The starting design was a nanobody modelled against a DUF1292 domain-containing protein from Paenibacillaceae, lying across a strand and the neighbouring helices.

Target sequence: MNATILNAKMEHHADSGYVGQVQFTLESHKSTYEITFFSKKGRDWDYSLSFTKESGSEEELLAADALIEEDDELFDQLLDAVEAHMNK

Starting nanobody: EVQLVESGGGTVQPGGSLRLSCEVSGTVGRIRKSGWDRQAPGKQRELVATINSKGNPDYADSVKGRFAISRDKDKNTVYLEMNNLKPEDTAVYYCDVQIVNRASKSVKTSWGQGTQVTVSS

Computed backbone of the complex, before any changes:
């Protein structure tokens, strides 16, 4: 499955490292999601999934979270999007 | 436990070629991105080449056109073909892999112990 990427950005702070964010939608989902990736040195990442500013369907969020865990193509699409902004 | 074993290093004359291999074993997650770094004596470690999740390579300017990174997903092996080697390419070469662990919602990079490449004039 591929996401529709609405926006991707990367911020770097000398003290706290990298914060990358991707806003995206999924086919058949009504909600708009944001995944946030965190890394001190740009090689190891922790991540979390949320809605964008507006609340969405909790059922859809649980399904999206499961897809990110199970769908390699989806996960890689999202992380690749932030990594593309890391070195300008 | 992830283990990375580099091989294929050695001593060659300037203009020579070497092929480095990195076999990855013991993973509990999925390898998505792989690469090679190098560190020459008295210098900082530098990125040499990466291959991303789609198989697209990227190279440091100093090696572009001379080095080629590739991988074999079936063997969990990453390769670096080094051509037209120069004395400034002398270094310990380290492979690395990003491993996705979805249960912990993390991506971690693991490193090998390195293989020596010496280009002697």
């Amino acid at each position: 499955m591929n996401a529709t990427i609405l926006n991707a950005k990367m911020e770097h702070h000398a003290d706290s490292g990298y914060v990358g964010q991707v806003q995206f939608t999924l086919e058949s989902h009504k909600s708009t999601y944001e995944i946030t990736f965190f890394s001190k040195k740009g090689r190891d990442w922790d991540y979390s999934l949320s809605f964008t500013k507006e609340s969405g369907s909790e059922e859809e969020l649980l399904a999206a979270d499961a897809l990110i865990e199970e769908d390699d193509e989806l996960f890689d699409q999202l992380l690749d999007a932030v990594e593309a902004h890391m070195n300008k | 436990e992830v283990q990375l074993v580099e091989s294929g290093g050695g001593t060659v004359q300037p203009g020579g070629s070497l092929r480095l291999s990195c076999e990855v074993s013991g993973t509990v997650g999925r390898i998505r991105k792989s690469g090679w770094d190098r560190q020459a004596p008295g210098k900082q470690r530098e990125l040499v080449a990466t291959i991303n999740s789609k198989g697209n390579p990227d190279y440091a300017d100093s090696v572009k056109g001379r080095f080629a990174i590739s991988r074999d997903k079936d063997k969990n092996t990453v390769y670096l073909e080094m051509n037209n080697l120069k004395p400034e390419d002398t270094a310990v070469y380290y492979c690395d892999v990003q491993i996705v662990n979805r249960a912990s919602k993390s991506v971690k990079t693991s490193w090998g112990q390195g293989t020596q490449v010496t280009v002697s004039s």

Residues are numbered sequentially along each chain, not by an antibody convention. Every structure and outcome described here was computed rather than measured in an experiment.

The binder's CDR3 paired with the target strand through backbone hydrogen bonds, K105 to Y47 and V107 to W45, while its CDR1 faced an acidic helix bearing D72, D76, D80 and E83. Binder D37 and D96 formed salt bridges with target R43. Each design was made from, and compared with, the best so far, termed the incumbent.

The first substitution, R102→Q in CDR3, replaced an arginine that lay against target E69 and formed a salt bridge with D72. Predicted binding was essentially unchanged, so the starting design remained the incumbent. Glutamine touched target E69 and F75 and hydrogen-bonded to the backbone of I68 and E69, which may have offset the lost charge pair.

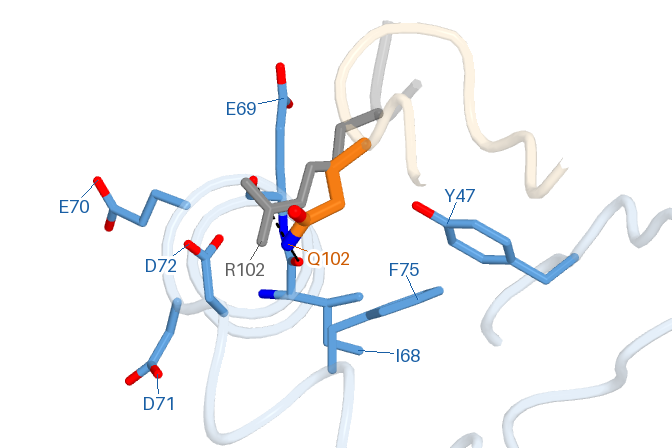
R102→Q near target I68, E69, D72 and F75, with the old side chain in gray, the new one in orange and target residues in blue. Each close-up shows one of several predicted models, with close polar atoms joined by dashes; a bond that most other predictions lack is treated as absent in the text.

R32→G removed a CDR1 side chain that rested on target D76 and L79 and paired with D76, D80 and E83. This was predicted to impair binding. Glycine made no lasting contact, and a new salt bridge from binder K54 to target E73 apparently could not make up for the uncovered helix surface.

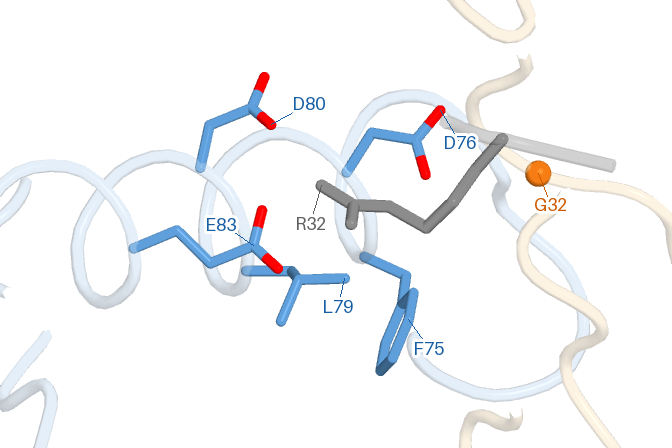
R32→G beside target D76, L79, D80 and E83.

The next design combined R32→N, at the same helix contact, with Q98→N in CDR3, where glutamine hydrogen-bonded to target E83 and the R43 backbone. Together they were predicted to impair binding. N32 kept only a hydrogen bond to target D76, and N98 scarcely reached its former partners. Both side chains may have been too short, although their effects could not be separated.

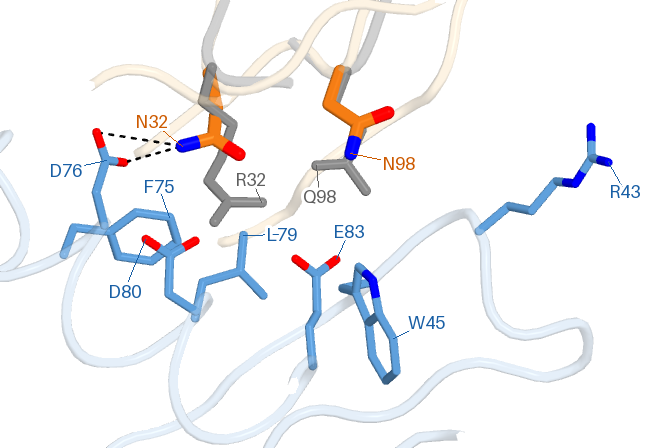
R32→N and Q98→N with target R43, D76, L79 and E83.

K33→R exchanged a CDR1 lysine that formed a salt bridge with target E83. The prediction hardly moved, and lysine stayed. Arginine preserved the bridge and lay more closely along E83, suggesting that either positive side chain could serve.

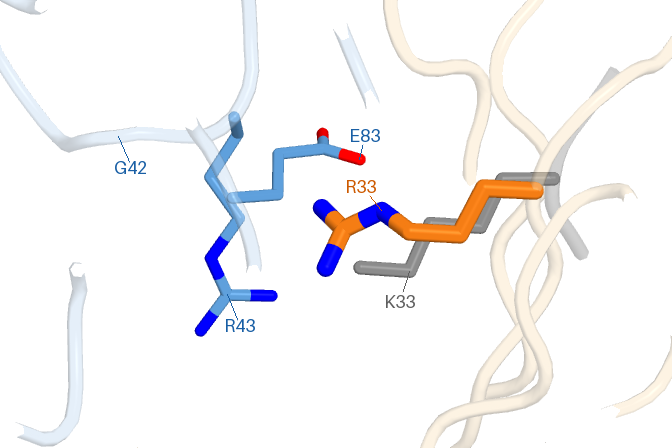
K33→R next to target R43 and E83.

In CDR2, K54→R altered a residue with no persistent target contact. It had no appreciable effect on predicted binding and was not retained. Arginine reached target D80, but an exposed salt bridge often gains little, because both charges are already well solvated.

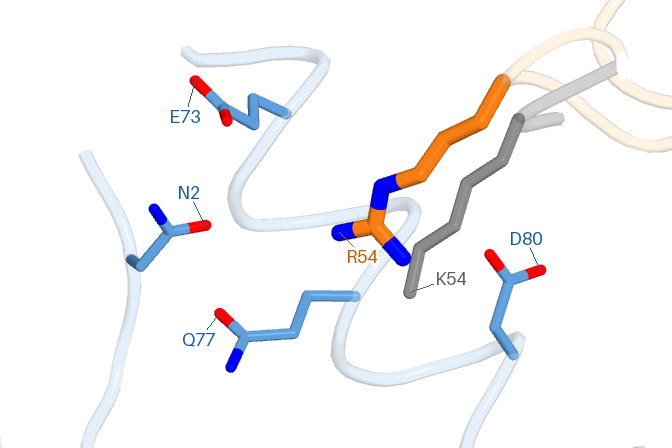
K54→R near target E73, Q77 and D80.

R32→I put a branched hydrocarbon in place of the arginine spanning target D76, L79, D80 and E83. Binding was predicted to remain about the same, leaving the incumbent in place. Isoleucine touched only L79. Given the result with glycine, covering this leucine seemed to matter, whereas the salt bridges were dispensable.

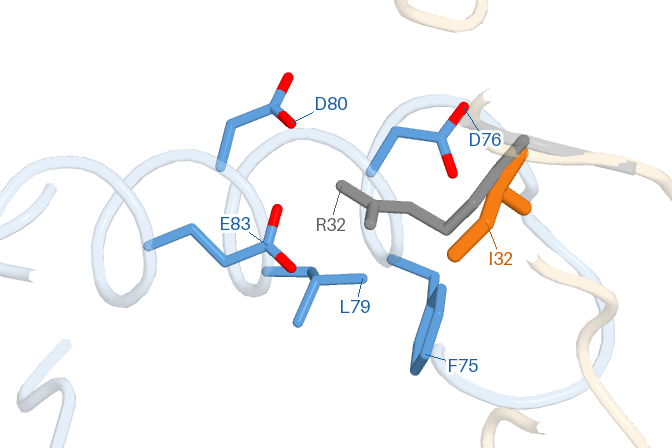
R32→I facing target D76, L79, D80 and E83.

R102→Y introduced an aromatic ring where arginine met target E69 and D72. The substitution was predicted to improve binding, and this design became the incumbent. Tyrosine nestled against target I68, E69 and F75 and hydrogen-bonded to D72. It probably benefited from covering nonpolar surface while still engaging D72, a combination that neither arginine nor glutamine had achieved.

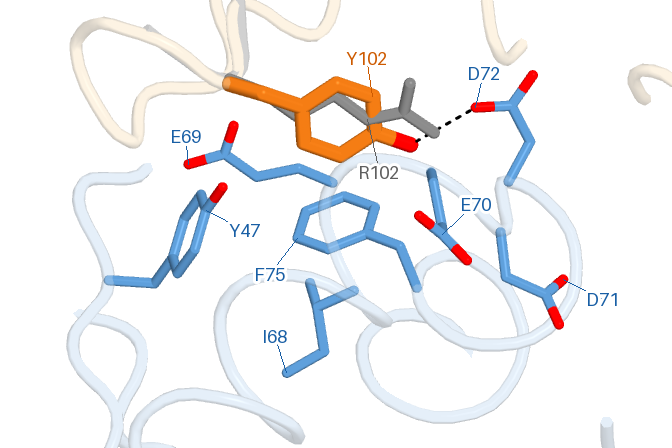
R102→Y among target I68, E69, D72 and F75.

On the Y102 background, K108→R changed a CDR3 lysine lying against target D44. Predicted binding stayed level, and the substitution was set aside. Arginine added a salt bridge to target D46 and a hydrogen bond to the W45 backbone. Losses elsewhere, including the contact of binder V107 with target L79, may have cancelled these gains.

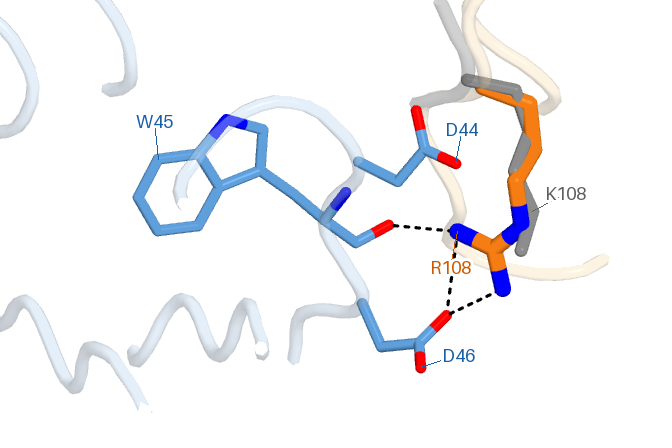
K108→R along target D44, W45 and D46.

T109→E replaced a CDR3 threonine that hydrogen-bonded to target D44 and the R43 backbone. The design was predicted to bind about as well as the incumbent and did not displace it. Glutamate formed a salt bridge with target R43 but also approached the negative D44, so attraction and repulsion plausibly balanced.

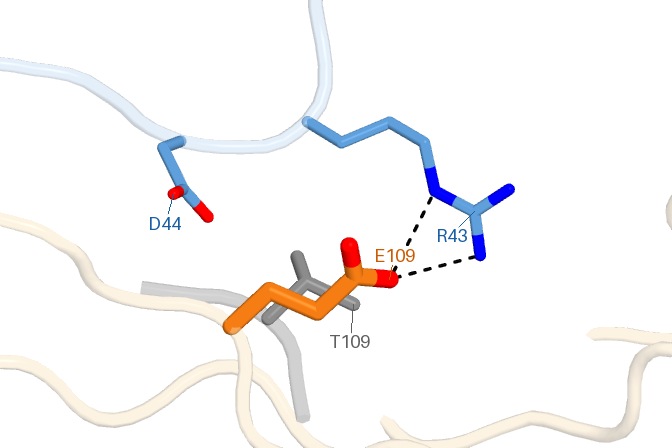
T109→E beside target R43 and D44.

R32→E reversed the charge of the residue that covered target L79 and paired with D76, D80 and E83. It was predicted to impair binding severely. No reliable bound arrangement emerged, so new contacts could not be assigned. Repulsion from the cluster of carboxylates was the likely cause, since merely removing the charge with isoleucine had been tolerated.

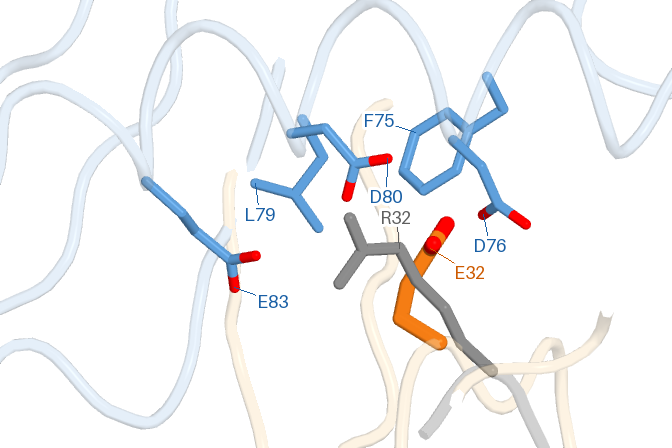
R32→E, overlaid on the earlier design's pose, with target D76, L79, D80 and E83.

S53→Y enlarged a CDR2 serine that hydrogen-bonded to target D76. Little changed in predicted binding, and serine was kept. Tyrosine lay over target D76 and D80 and hydrogen-bonded to D80, perhaps just trading one polar contact for another without burying a hydrophobic side chain.

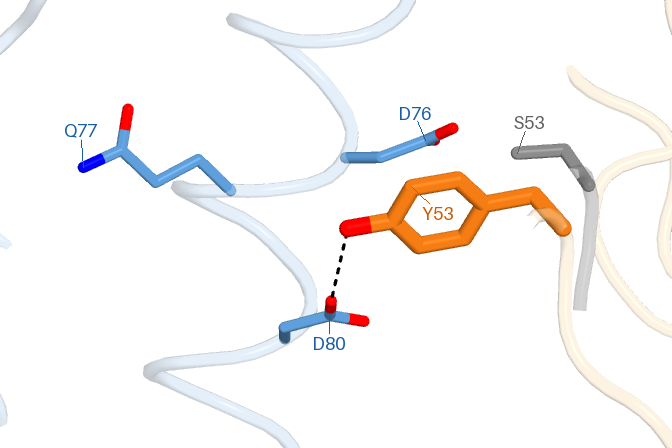
S53→Y near target D76, Q77 and D80.

V107→I lengthened a CDR3 valine that paired with the target W45 backbone and touched W45, F75 and L79. This too was predicted to be neutral and was not adopted. Isoleucine kept the pairing and reached target F37 and Y47 but no longer met L79, suggesting that either branched residue filled the hydrophobic patch adequately.

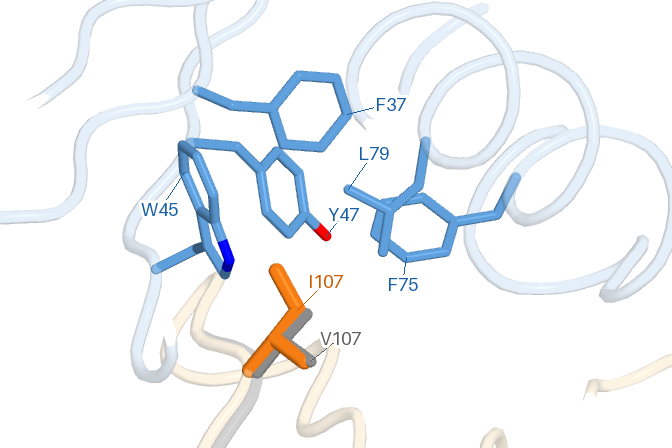
V107→I among target F37, W45, Y47, F75 and L79.

Y102→W put a larger ring in place of the tyrosine contacting target I68, E69, D72 and F75. The prediction was for impaired binding, so tyrosine remained. Tryptophan touched only E69. The indole apparently could not settle against I68 and F75 or reproduce the bond to D72, implying that shape mattered more than aromatic character alone.

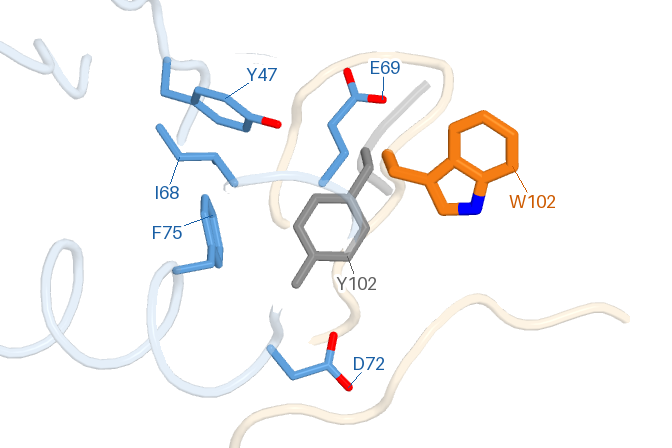
Y102→W with target I68, E69, D72 and F75.

R32→Y placed a phenol ring where arginine met target D76, L79, D80 and E83. Binding was predicted to improve, and the design carrying Y32 and Y102 became the incumbent. Tyrosine lay against all of these residues and hydrogen-bonded to D80 and E83. It probably combined the nonpolar cover that isoleucine had offered with a polar tip suited to the surrounding acids.

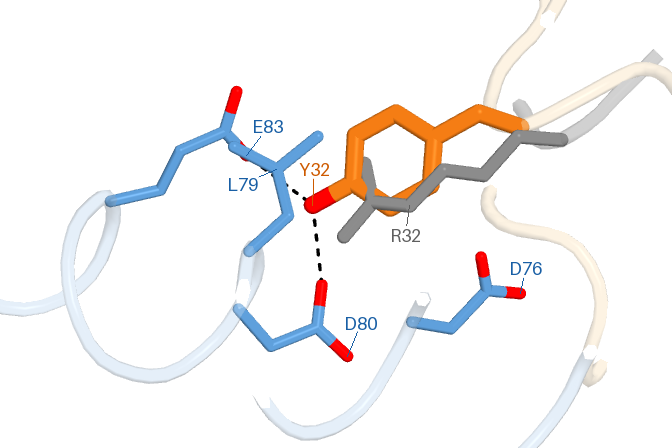
R32→Y against target D76, L79, D80 and E83.

Y32→L exchanged that ring, with its cover of target L79 and bonds to D80 and E83, for an aliphatic side chain. A large impairment of binding was predicted, and Y32 was retained. Leucine touched target D72 and F75 instead, while binder R30 lost its salt bridge to target D76, suggesting that the loop had shifted. Isoleucine, though compared with an earlier incumbent, had stayed on L79, so hydrophobicity alone did not appear to secure this site.

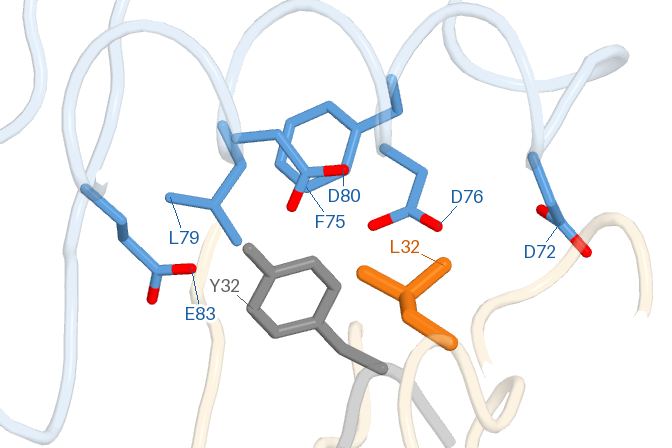
Y32→L with target D72, F75, D76, L79, D80 and E83.

Another design joined R30→Y in CDR1 with K108→R. The old R30 formed salt bridges with target D72 and D76, while K108 now only grazed D44. The pair was predicted to improve binding, and both were carried into the new incumbent. Y30 rested on target D72 and D76 and hydrogen-bonded to D76, while R108 again engaged D44, D46 and the W45 backbone. The earlier neutral result for K108→R hinted at a role for the tyrosine, but the background had changed and R30→Y was never tested alone, so the gain could be assigned only to the pair.

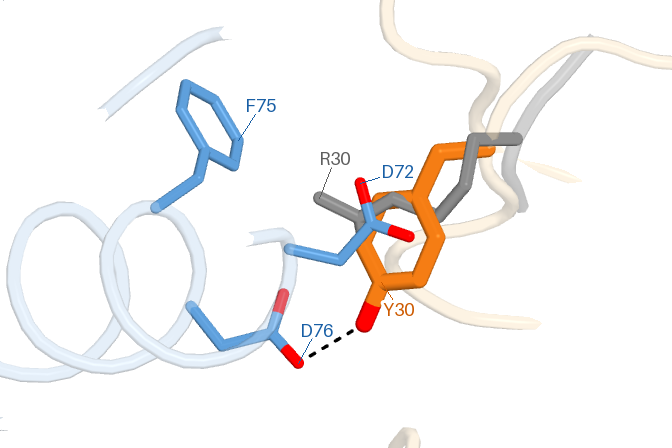
R30→Y near target D72, F75 and D76.

A103→S and K105→R were then made together in CDR3. The alanine had no stable target contact, whereas the lysine paired with the target Y47 backbone, lay along its side chain and formed a salt bridge with D65. Predicted binding was much the same, and neither substitution was kept. Serine only brushed target E69 and arginine reproduced the lysine's contacts, leaving the interface largely as it had been.

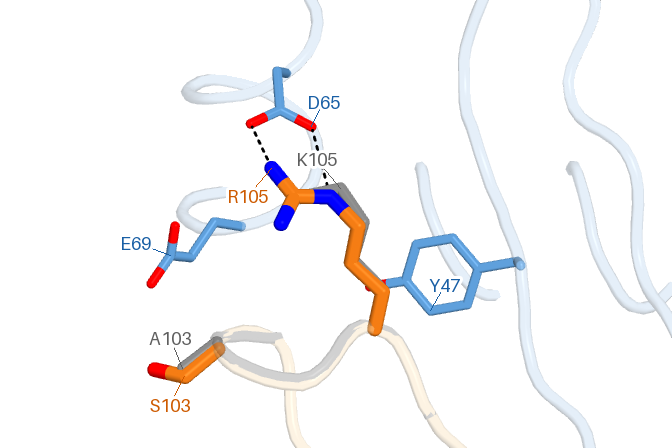
A103→S and K105→R near target Y47, D65 and E69.

The best design overall therefore carried R30→Y, R32→Y, R102→Y and K108→R. It was predicted to bind far better than the starting nanobody, and its interface was modelled with confidence.

Final nanobody: EVQLVESGGGTVQPGGSLRLSCEVSGTVGYIYKSGWDRQAPGKQRELVATINSKGNPDYADSVKGRFAISRDKDKNTVYLEMNNLKPEDTAVYYCDVQIVNYASKSVRTSWGQGTQVTVSS

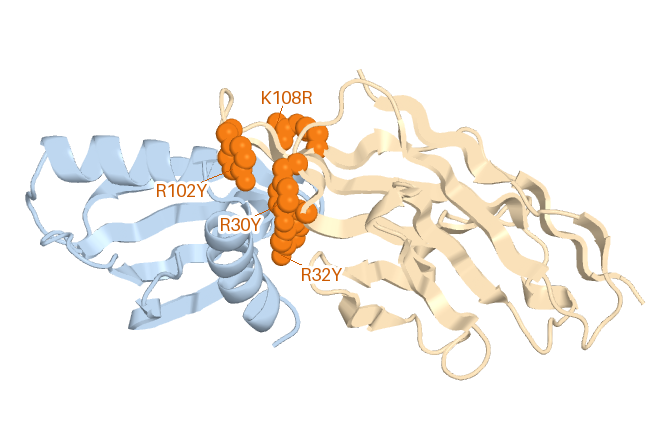
The whole final complex, with the target in pale blue, the binder in pale orange and side chains that differ from the start as orange spheres.

Taken together, the predictions favored a binder that covered the nonpolar patches among this target's acids while hydrogen-bonding to the acids themselves. Tyrosine did so at binder position 32, over target L79 and between D80 and E83, and at 102, against I68 and F75 beside D72. Y30 on the helix and R108 on the strand were favored as a pair. Beneath these changes lay the CDR3 strand pairing, with a branched hydrophobic residue at 107 against target W45 and F75, supported by positive residues at binder 105 and 33 facing target D65 and E83, and by binder D37 and D96 facing target R43.

The predictions disfavored glutamate, leucine or glycine at 32, shortening 32 and 98 together, and tryptophan at 102. Although the target surface was acidic, single substitutions that added a salt bridge brought no clear predicted gain; close fit with a well-placed hydroxyl appeared to count for more.